A glutamate in an acid-rich helix of the antitoxin HicB lay at the center of a cluster of side chains from the starting design, an 80-residue helical minibinder. The rest of the site ran along that helix and across neighboring strands and loops. All structures here were computed, and every change in binding was a prediction, not a measurement.

Target sequence: MKTIKVIIEQAENNYCAYLESIDGIVAVGDSIEEIKANMCDSIQVLKDECDEFGYEFPEELQGEYELFYQMDVKSVLEFYTGIFTKAGLERITGINQKQLWHYASGGRKPRPEQALKIETALHKLGKELLAINL

Starting binder: SLLRDLAMRLFSAVMTKDEDAFEEVKEALREYVEEYGKNSEKLAFVIRILIRLERRHSKRKGKEPNKEVLEFLEDLLERV

The two are predicted to dock like this:
């Protein structure tokens, strides 16, 4: 079973996604669930176009495969620097402000360990926010 | 790629109803096609994909396709 990576970018007002290996296959949506549905639509559209015009369907998409959705750390950090200060993001993630800036600007790609720290911190914050009763 | 980024920007601008972004991305796509699109089967193929995608997304949501987007993409395709 092949695994095909889908990159999700968090934009200001929605999400965007694309297949890492195939140009022209994109999706936009208001939620991650909508992104997944629209990506499936995009793949079917590719198949329909290939069938209609006699082009070969990409080998990566033939046979059994699964989509692996991965959010782009740069886009997530860019989004949350519009909500929190960089000092605030350092406080919740434990990652130095300069390093967070490098990740948000695209000057450095975080290692999986650092990406996990960011993810874990945001998940923890989400649980705390949901616990607020005013 | 640049083409992928422009495609995402196009649909995002339409979805978010950002008129300035929509005009900017249309101009960027026109420039891309003018510079790189002459006799490009790959570019024509990608543009046709985007046309089908607009129709499929609209149909799934029970809406008419965005005529302005379709007219733009079809005009763009004719220049390739």
């Amino acid at each position: 079973m092949k695994t095909i990576k889908v990159i999700i970018e968090q934009a200001e007002n929605n999400y965007c996604a694309y297949l890492e290996s195939i140009d022209g296959i994109v999706a936009v949506g208001d939620s991650i669930e909508e992104i997944k549905a629209n990506m499936c639509d995009s793949i079917q559209v590719l198949k329909d176009e290939c069938d209609e015009f006699g082009y070969e369907f990409p080998e990566e998409l033939q046979g059994e495969y699964e989509l692996f959705y991965q959010m782009d750390v740069k886009s997530v950090l860019e989004f949350y620097t519009g909500i929190f200060t960089k000092a605030g993001l350092e406080r919740i993630t434990g990652i130095n402000q300069k390093q967070l800036w490098h990740y948000a600007s695209g000057g450095r790609k975080p290692r999986p360990e650092q990406a996990l720290k960011i993810e874990t911190a945001l998940h923890k914050l989400g649980k705390e926010l949901l616990a607020i009763n005013l | 790629s640049l083409l992928r980024d422009l495609a995402m920007r196009l649909f995002s601008a339409v979805m978010t109803k950002d008129e300035d972004a929509f005009e900017e991305v249309k101009e960027a796509l026109r420039e891309y096609v003018e510079e790189y699109g002459k006799n490009s089967e790959k570019l024509a193929f990608v543009i046709r994909i985007l046309i089908r995608l607009e129709r499929r997304h609209s149909k799934r949501k029970g809406k008419e396709p965005n005529k302005e987007v379709l007219e733009f993409l079809e005009d763009l395709l004719e220049r390739v």

The binder's helix 1 lay over the target's strands, including Tyr18, Val26 and Val28. Its helix 3 followed the target helix bearing Asp41, Val45 and that central glutamate, Glu49. Each round edited the best design so far, called the baseline.

## Round 1: S1H

S1H left predicted binding essentially unchanged. Ser1, in the loop at the binder's N-terminus, had hydrogen-bonded to target Asp23, whereas histidine found no steady partner. That bond at a chain end probably contributed little, and the starting design remained the baseline.

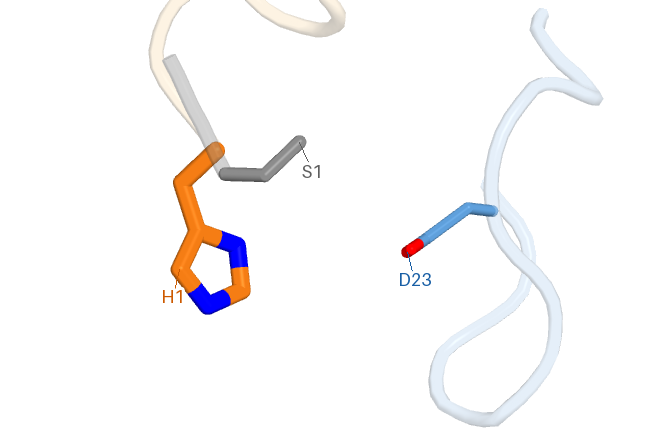
S1H beside target Asp23, with the old side chain gray, the new one orange and target residues blue. The close-ups each come from a single predicted structure, whose polar contacts are dashed; the description keeps to bonds found in a majority of the models.

## Round 2: F45M

F45M was predicted to strengthen binding and became the baseline. In binder helix 3, Phe45 had rested against target Leu46, Glu49, Cys50 and Tyr55. Methionine kept only Glu49 and Tyr55, while binder His57 gained a hydrogen bond to target Asp41. A flexible chain may have let the helix settle more comfortably than a rigid ring did, though the contacts alone did not explain the gain.

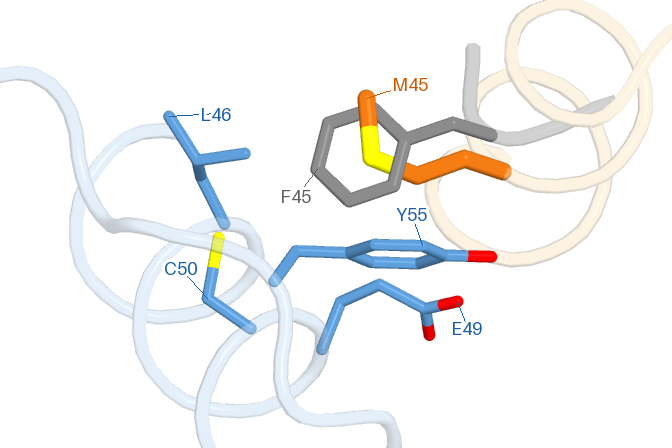
F45M with target Leu46, Glu49, Cys50 and Tyr55.

## Round 3: R48D

With R48D, the binder was predicted to bind worse. Arg48 in helix 3 had formed a salt bridge with target Glu49, packed against Phe53 and hydrogen-bonded to Tyr55. Aspartate touched only Glu49, placing one negative charge near another. Its short reach may have mattered, leaving this end of the site poorly covered. The edit was dropped.

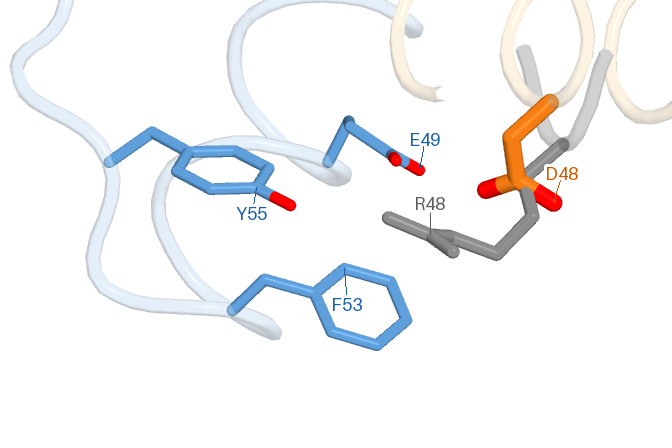
R48D with target Glu49, Phe53 and Tyr55.

## Round 4: R60Y

R60Y gave a predicted loss and was not kept. Arg60, far along binder helix 3, had made a hydrogen bond to target Asn38 and a salt bridge to Asp41. Tyrosine made neither and only grazed target Glu34 and Ala37. Contacts shifted along both binding helices, suggesting that the arginine had helped hold the binder in position.

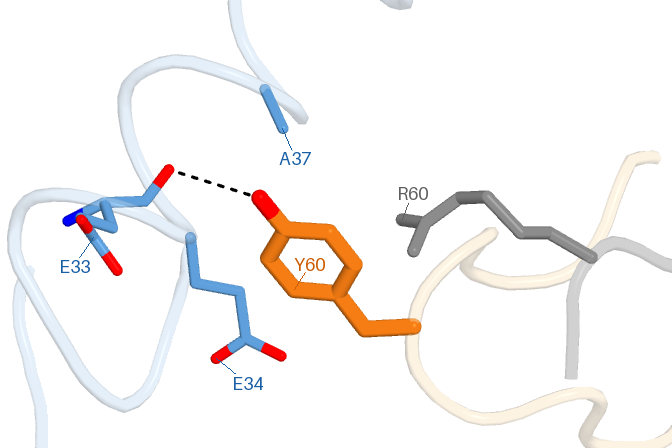
R60Y with target Glu33, Glu34 and Ala37, the old binder laid onto the new pose.

## Round 5: R52L

R52L was predicted to weaken binding. From the middle of binder helix 3, Arg52 had lain against target Val45, Asp48 and Glu49 and formed salt bridges with Glu49 and Glu52. Leucine retained just the nonpolar contact with Val45. New salt bridges elsewhere apparently could not make up for leaving these glutamates without the positive charge, so the baseline stood.

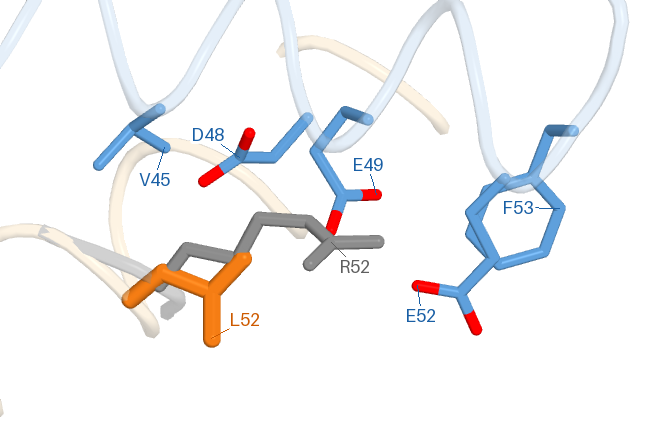
R52L with target Val45, Asp48, Glu49, Glu52 and Phe53.

## Round 6: T16A

Predicted binding improved with T16A, which joined F45M in the baseline. Thr16 in binder helix 1 had only brushed Asn13 and Asn14 in a target loop. Alanine packed against Asn13, binder Ser12 gained a backbone hydrogen bond to target Asn14, and binder Met8 reached target Ala17. The smaller, helix-favoring residue probably allowed a closer approach.

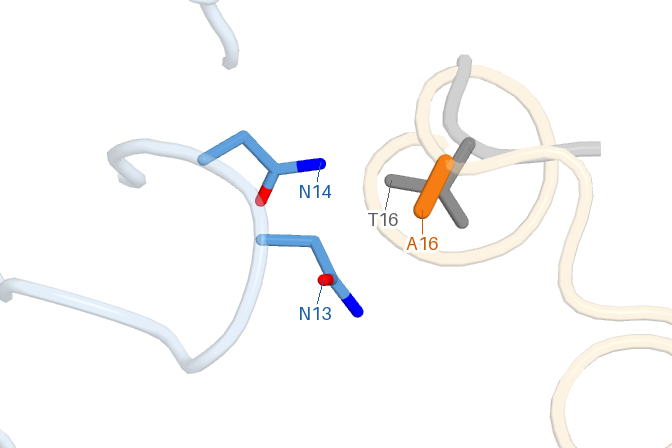
T16A with target Asn13 and Asn14.

## Round 7: R52H

R52H made the design less likely to bind, by the model, and was set aside. Histidine stayed against target Val45 but lost the arginine's contact with Asp48 and its salt bridges to Glu49 and Glu52. Shorter and mostly uncharged at neutral pH, it seemed a poor partner for these acids.

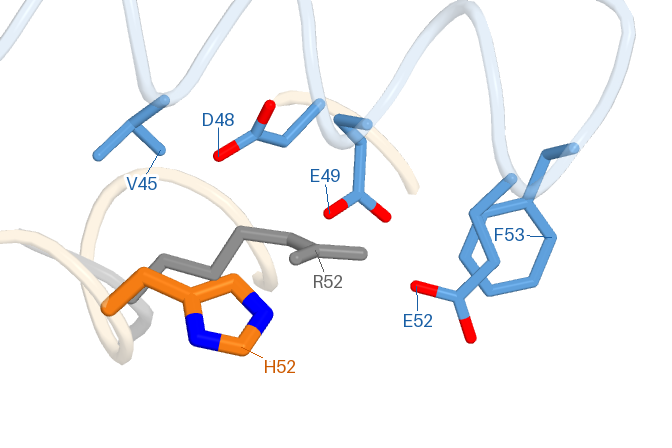
R52H with target Val45, Asp48, Glu49, Glu52 and Phe53.

## Round 8: H57V

H57V brought a predicted gain and was carried forward. Valine, like the histidine it replaced in helix 3, packed against target Asn38 and Asp41, but gave up the hydrogen bond to Asp41. Binder Leu53 and Arg60 now also packed against that aspartate, and binder Lys61 against target Glu34. A compact side chain may have let its neighbors close in, outweighing the lost bond.

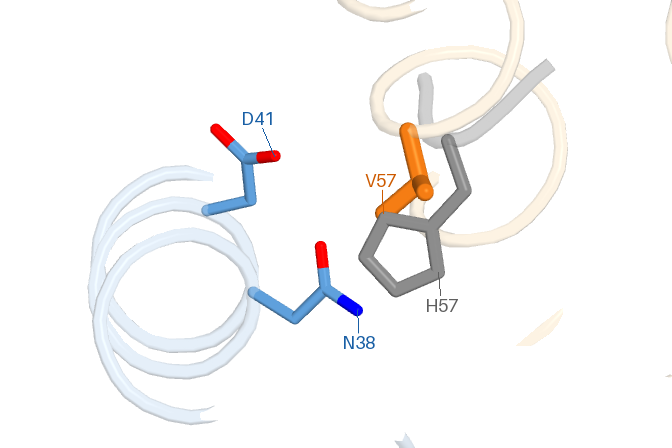
H57V with target Asn38 and Asp41.

## Round 9: R56T

R56T made no clear difference to predicted binding. Arg56 in binder helix 3 had lain across target Asp41, Gln44 and Val45, with a salt bridge to Asp41. Threonine kept only the packing against Asp41 and Val45. The bridge may have been dispensable because binder Arg60 paired with the same aspartate. The baseline kept its arginine.

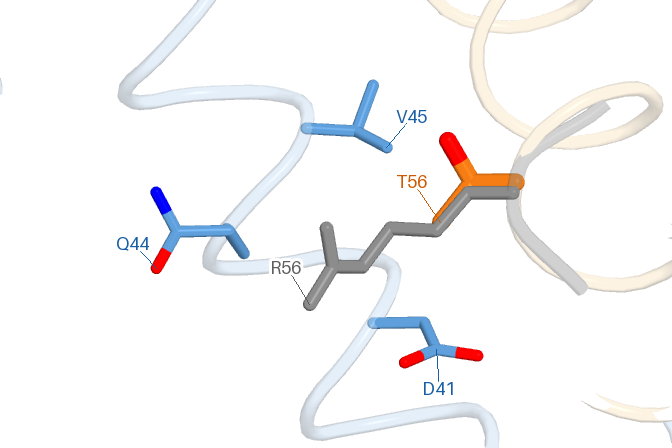
R56T with target Asp41, Gln44 and Val45.

## Round 10: R52Y

The R52Y binder was predicted to bind far worse and was discarded. Tyrosine touched only target Val45, losing the salt bridges to Glu49 and Glu52. Binder Leu53, Arg60 and Lys61 also lost packing contacts. Beyond removing the charge, the bulky ring may have disturbed how helix 3 sat on the target.

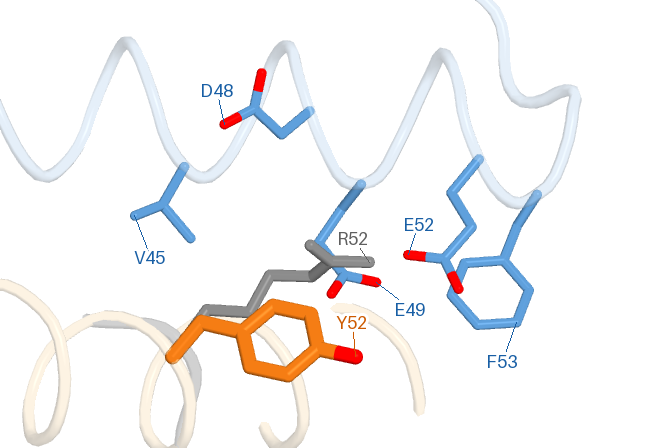
R52Y with target Val45, Asp48, Glu49, Glu52 and Phe53.

## Round 11: M15L+L53Y

Together, M15L+L53Y were predicted to strengthen binding, and both entered the baseline. In helix 1, Leu15 kept methionine's contacts with target Asn14, Val28, Gly29 and Asp30. In helix 3, Leu53 had touched target Asp41, Ser42 and Val45. Tyrosine instead packed against Ala27, Asn38 and Ser42 and hydrogen-bonded to the backbone of Val28, spanning the target's helix and strand. That reach was a plausible source of the gain, but neither edit was tested alone.

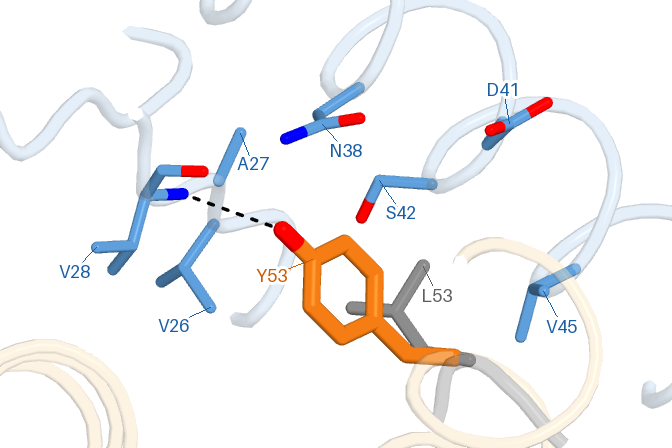
L53Y with target Val26, Ala27, Val28, Asn38, Asp41, Ser42 and Val45.

## Round 12: R56Y

Predicted binding stayed about level with R56Y, which was not adopted. Tyrosine kept the arginine's packing against target Gln44 and Val45, and exchanged the salt bridge to Asp41 for packing and a hydrogen bond with target Asp48. The trade appeared even, again suggesting that this position did not need a charge.

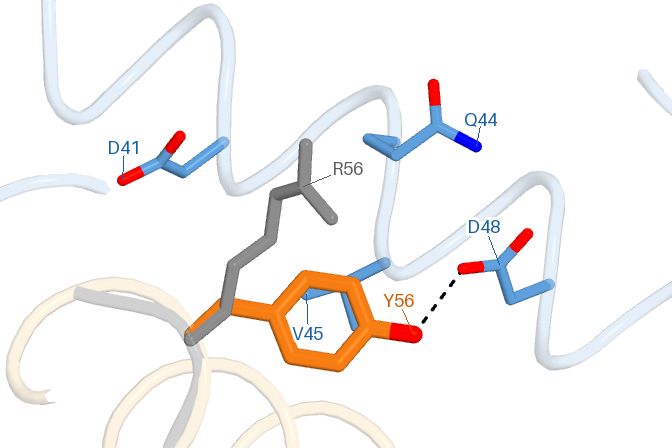
R56Y with target Asp41, Gln44, Val45 and Asp48.

## Round 13: R48E

R48E produced neither a predicted gain nor a loss, and the baseline held. Glutamate lost the arginine's salt bridge to target Glu49 and its contact with Phe53, yet still packed against Glu49 despite their like charges. Repulsion alone was therefore unlikely to explain the aspartate result in round 3. The longer chain may have kept its charge farther away, although the baseline had also changed since then.

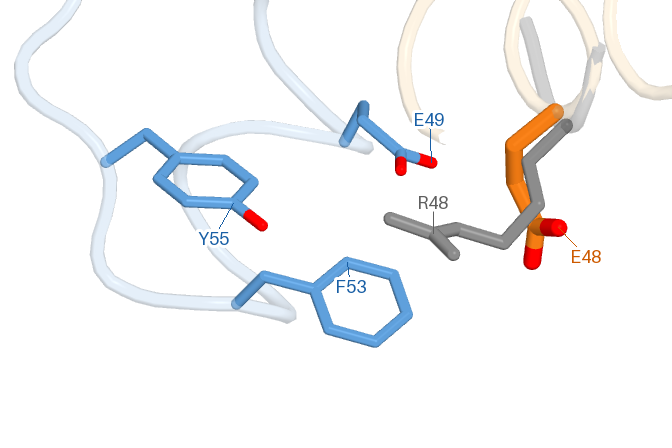
R48E with target Glu49, Phe53 and Tyr55.

## Round 14: R52K

The R52K binder was about as likely to bind as the baseline, by the model, so arginine stayed. Lysine packed less widely, keeping target Val45, but preserved the salt bridges to Glu49 and Glu52. Set beside leucine, histidine and tyrosine, it pointed to a positive charge on a long chain as the feature that mattered here.

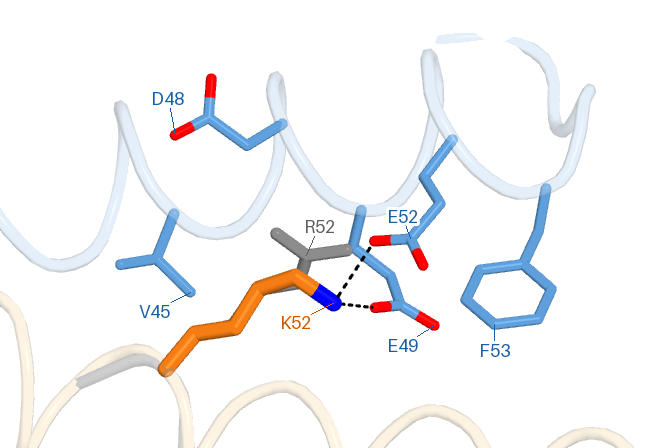
R52K with target Val45, Asp48, Glu49, Glu52 and Phe53.

## Round 15: F11H+R48T

F11H+R48T reduced predicted binding, and neither edit was retained. In helix 1, histidine still touched target Val28, but offered that nonpolar side chain a more polar ring than phenylalanine. In helix 3, threonine packed against target Glu49 without the salt bridge or the contact with Phe53. Either edit, or both, could have caused the loss.

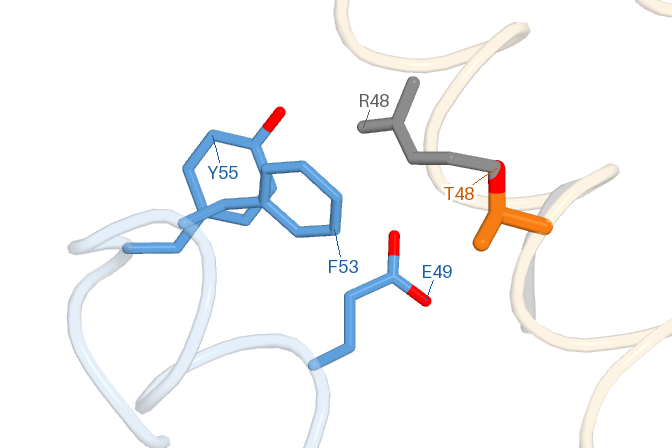
R48T with target Glu49, Phe53 and Tyr55.

## Round 16: R48Y

With R48Y, predicted binding was effectively unchanged. Tyrosine preserved the packing against target Glu49 and Phe53. Both this position and binder Arg52 lost their salt bridges to Glu49, while binder Ile49 gained a backbone hydrogen bond to it. Size seemed to count for more than charge at binder position 48. The edit was not taken forward.

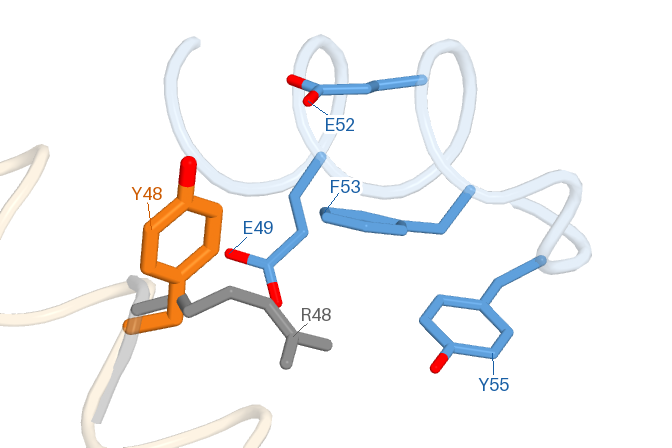
R48Y with target Glu49, Glu52, Phe53 and Tyr55.

## Round 17: R56V

R56V had no clear effect on predicted binding and left the baseline in place. Valine packed against target Asp41 and Val45, without the arginine's salt bridge or its contact with Gln44. Every residue tried here touched Val45, which may have been all the position required.

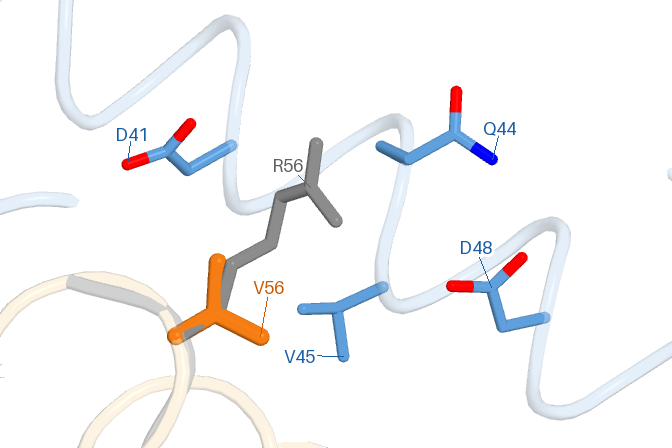
R56V with target Asp41, Gln44, Val45 and Asp48.

## The resulting design

The best design came from round 11 and carried M15L+T16A+F45M+L53Y+H57V. It was predicted to bind far better than the start, with a confidently modelled interface.

Final binder: SLLRDLAMRLFSAVLAKDEDAFEEVKEALREYVEEYGKNSEKLAMVIRILIRYERRVSKRKGKEPNKEVLEFLEDLLERV

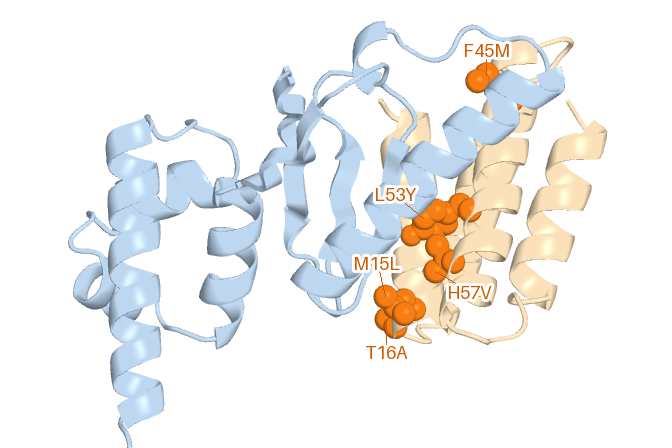
The final complex, with the target pale blue, the binder pale orange and side chains that differ from the start as orange spheres.

## What the target wants

The predictions favored long, positively charged side chains at particular points along the target's acidic helix. Binder position 52 needed arginine or lysine facing target Glu49 and Glu52, and Arg60 was preferred over tyrosine beside target Asn38 and Asp41. Other salt bridges mattered less: binder position 56 accepted threonine, tyrosine or valine, and position 48 accepted glutamate or tyrosine.

Elsewhere the predictions favored close fit, with alanine at binder position 16 against the target's Asn13 loop, valine at 57 and flexible methionine at 45. Binder Leu15 and Tyr53 were favored as a pair, the tyrosine reaching the backbone of target Val28. Binder Met8 and Phe11 supplied nonpolar cover for the target's strands, though neither was tested alone.

The choices to avoid, by these predictions, were uncharged residues at binder position 52, tyrosine above all, along with tyrosine at 60, aspartate at 48 and the combination of His11 with Thr48.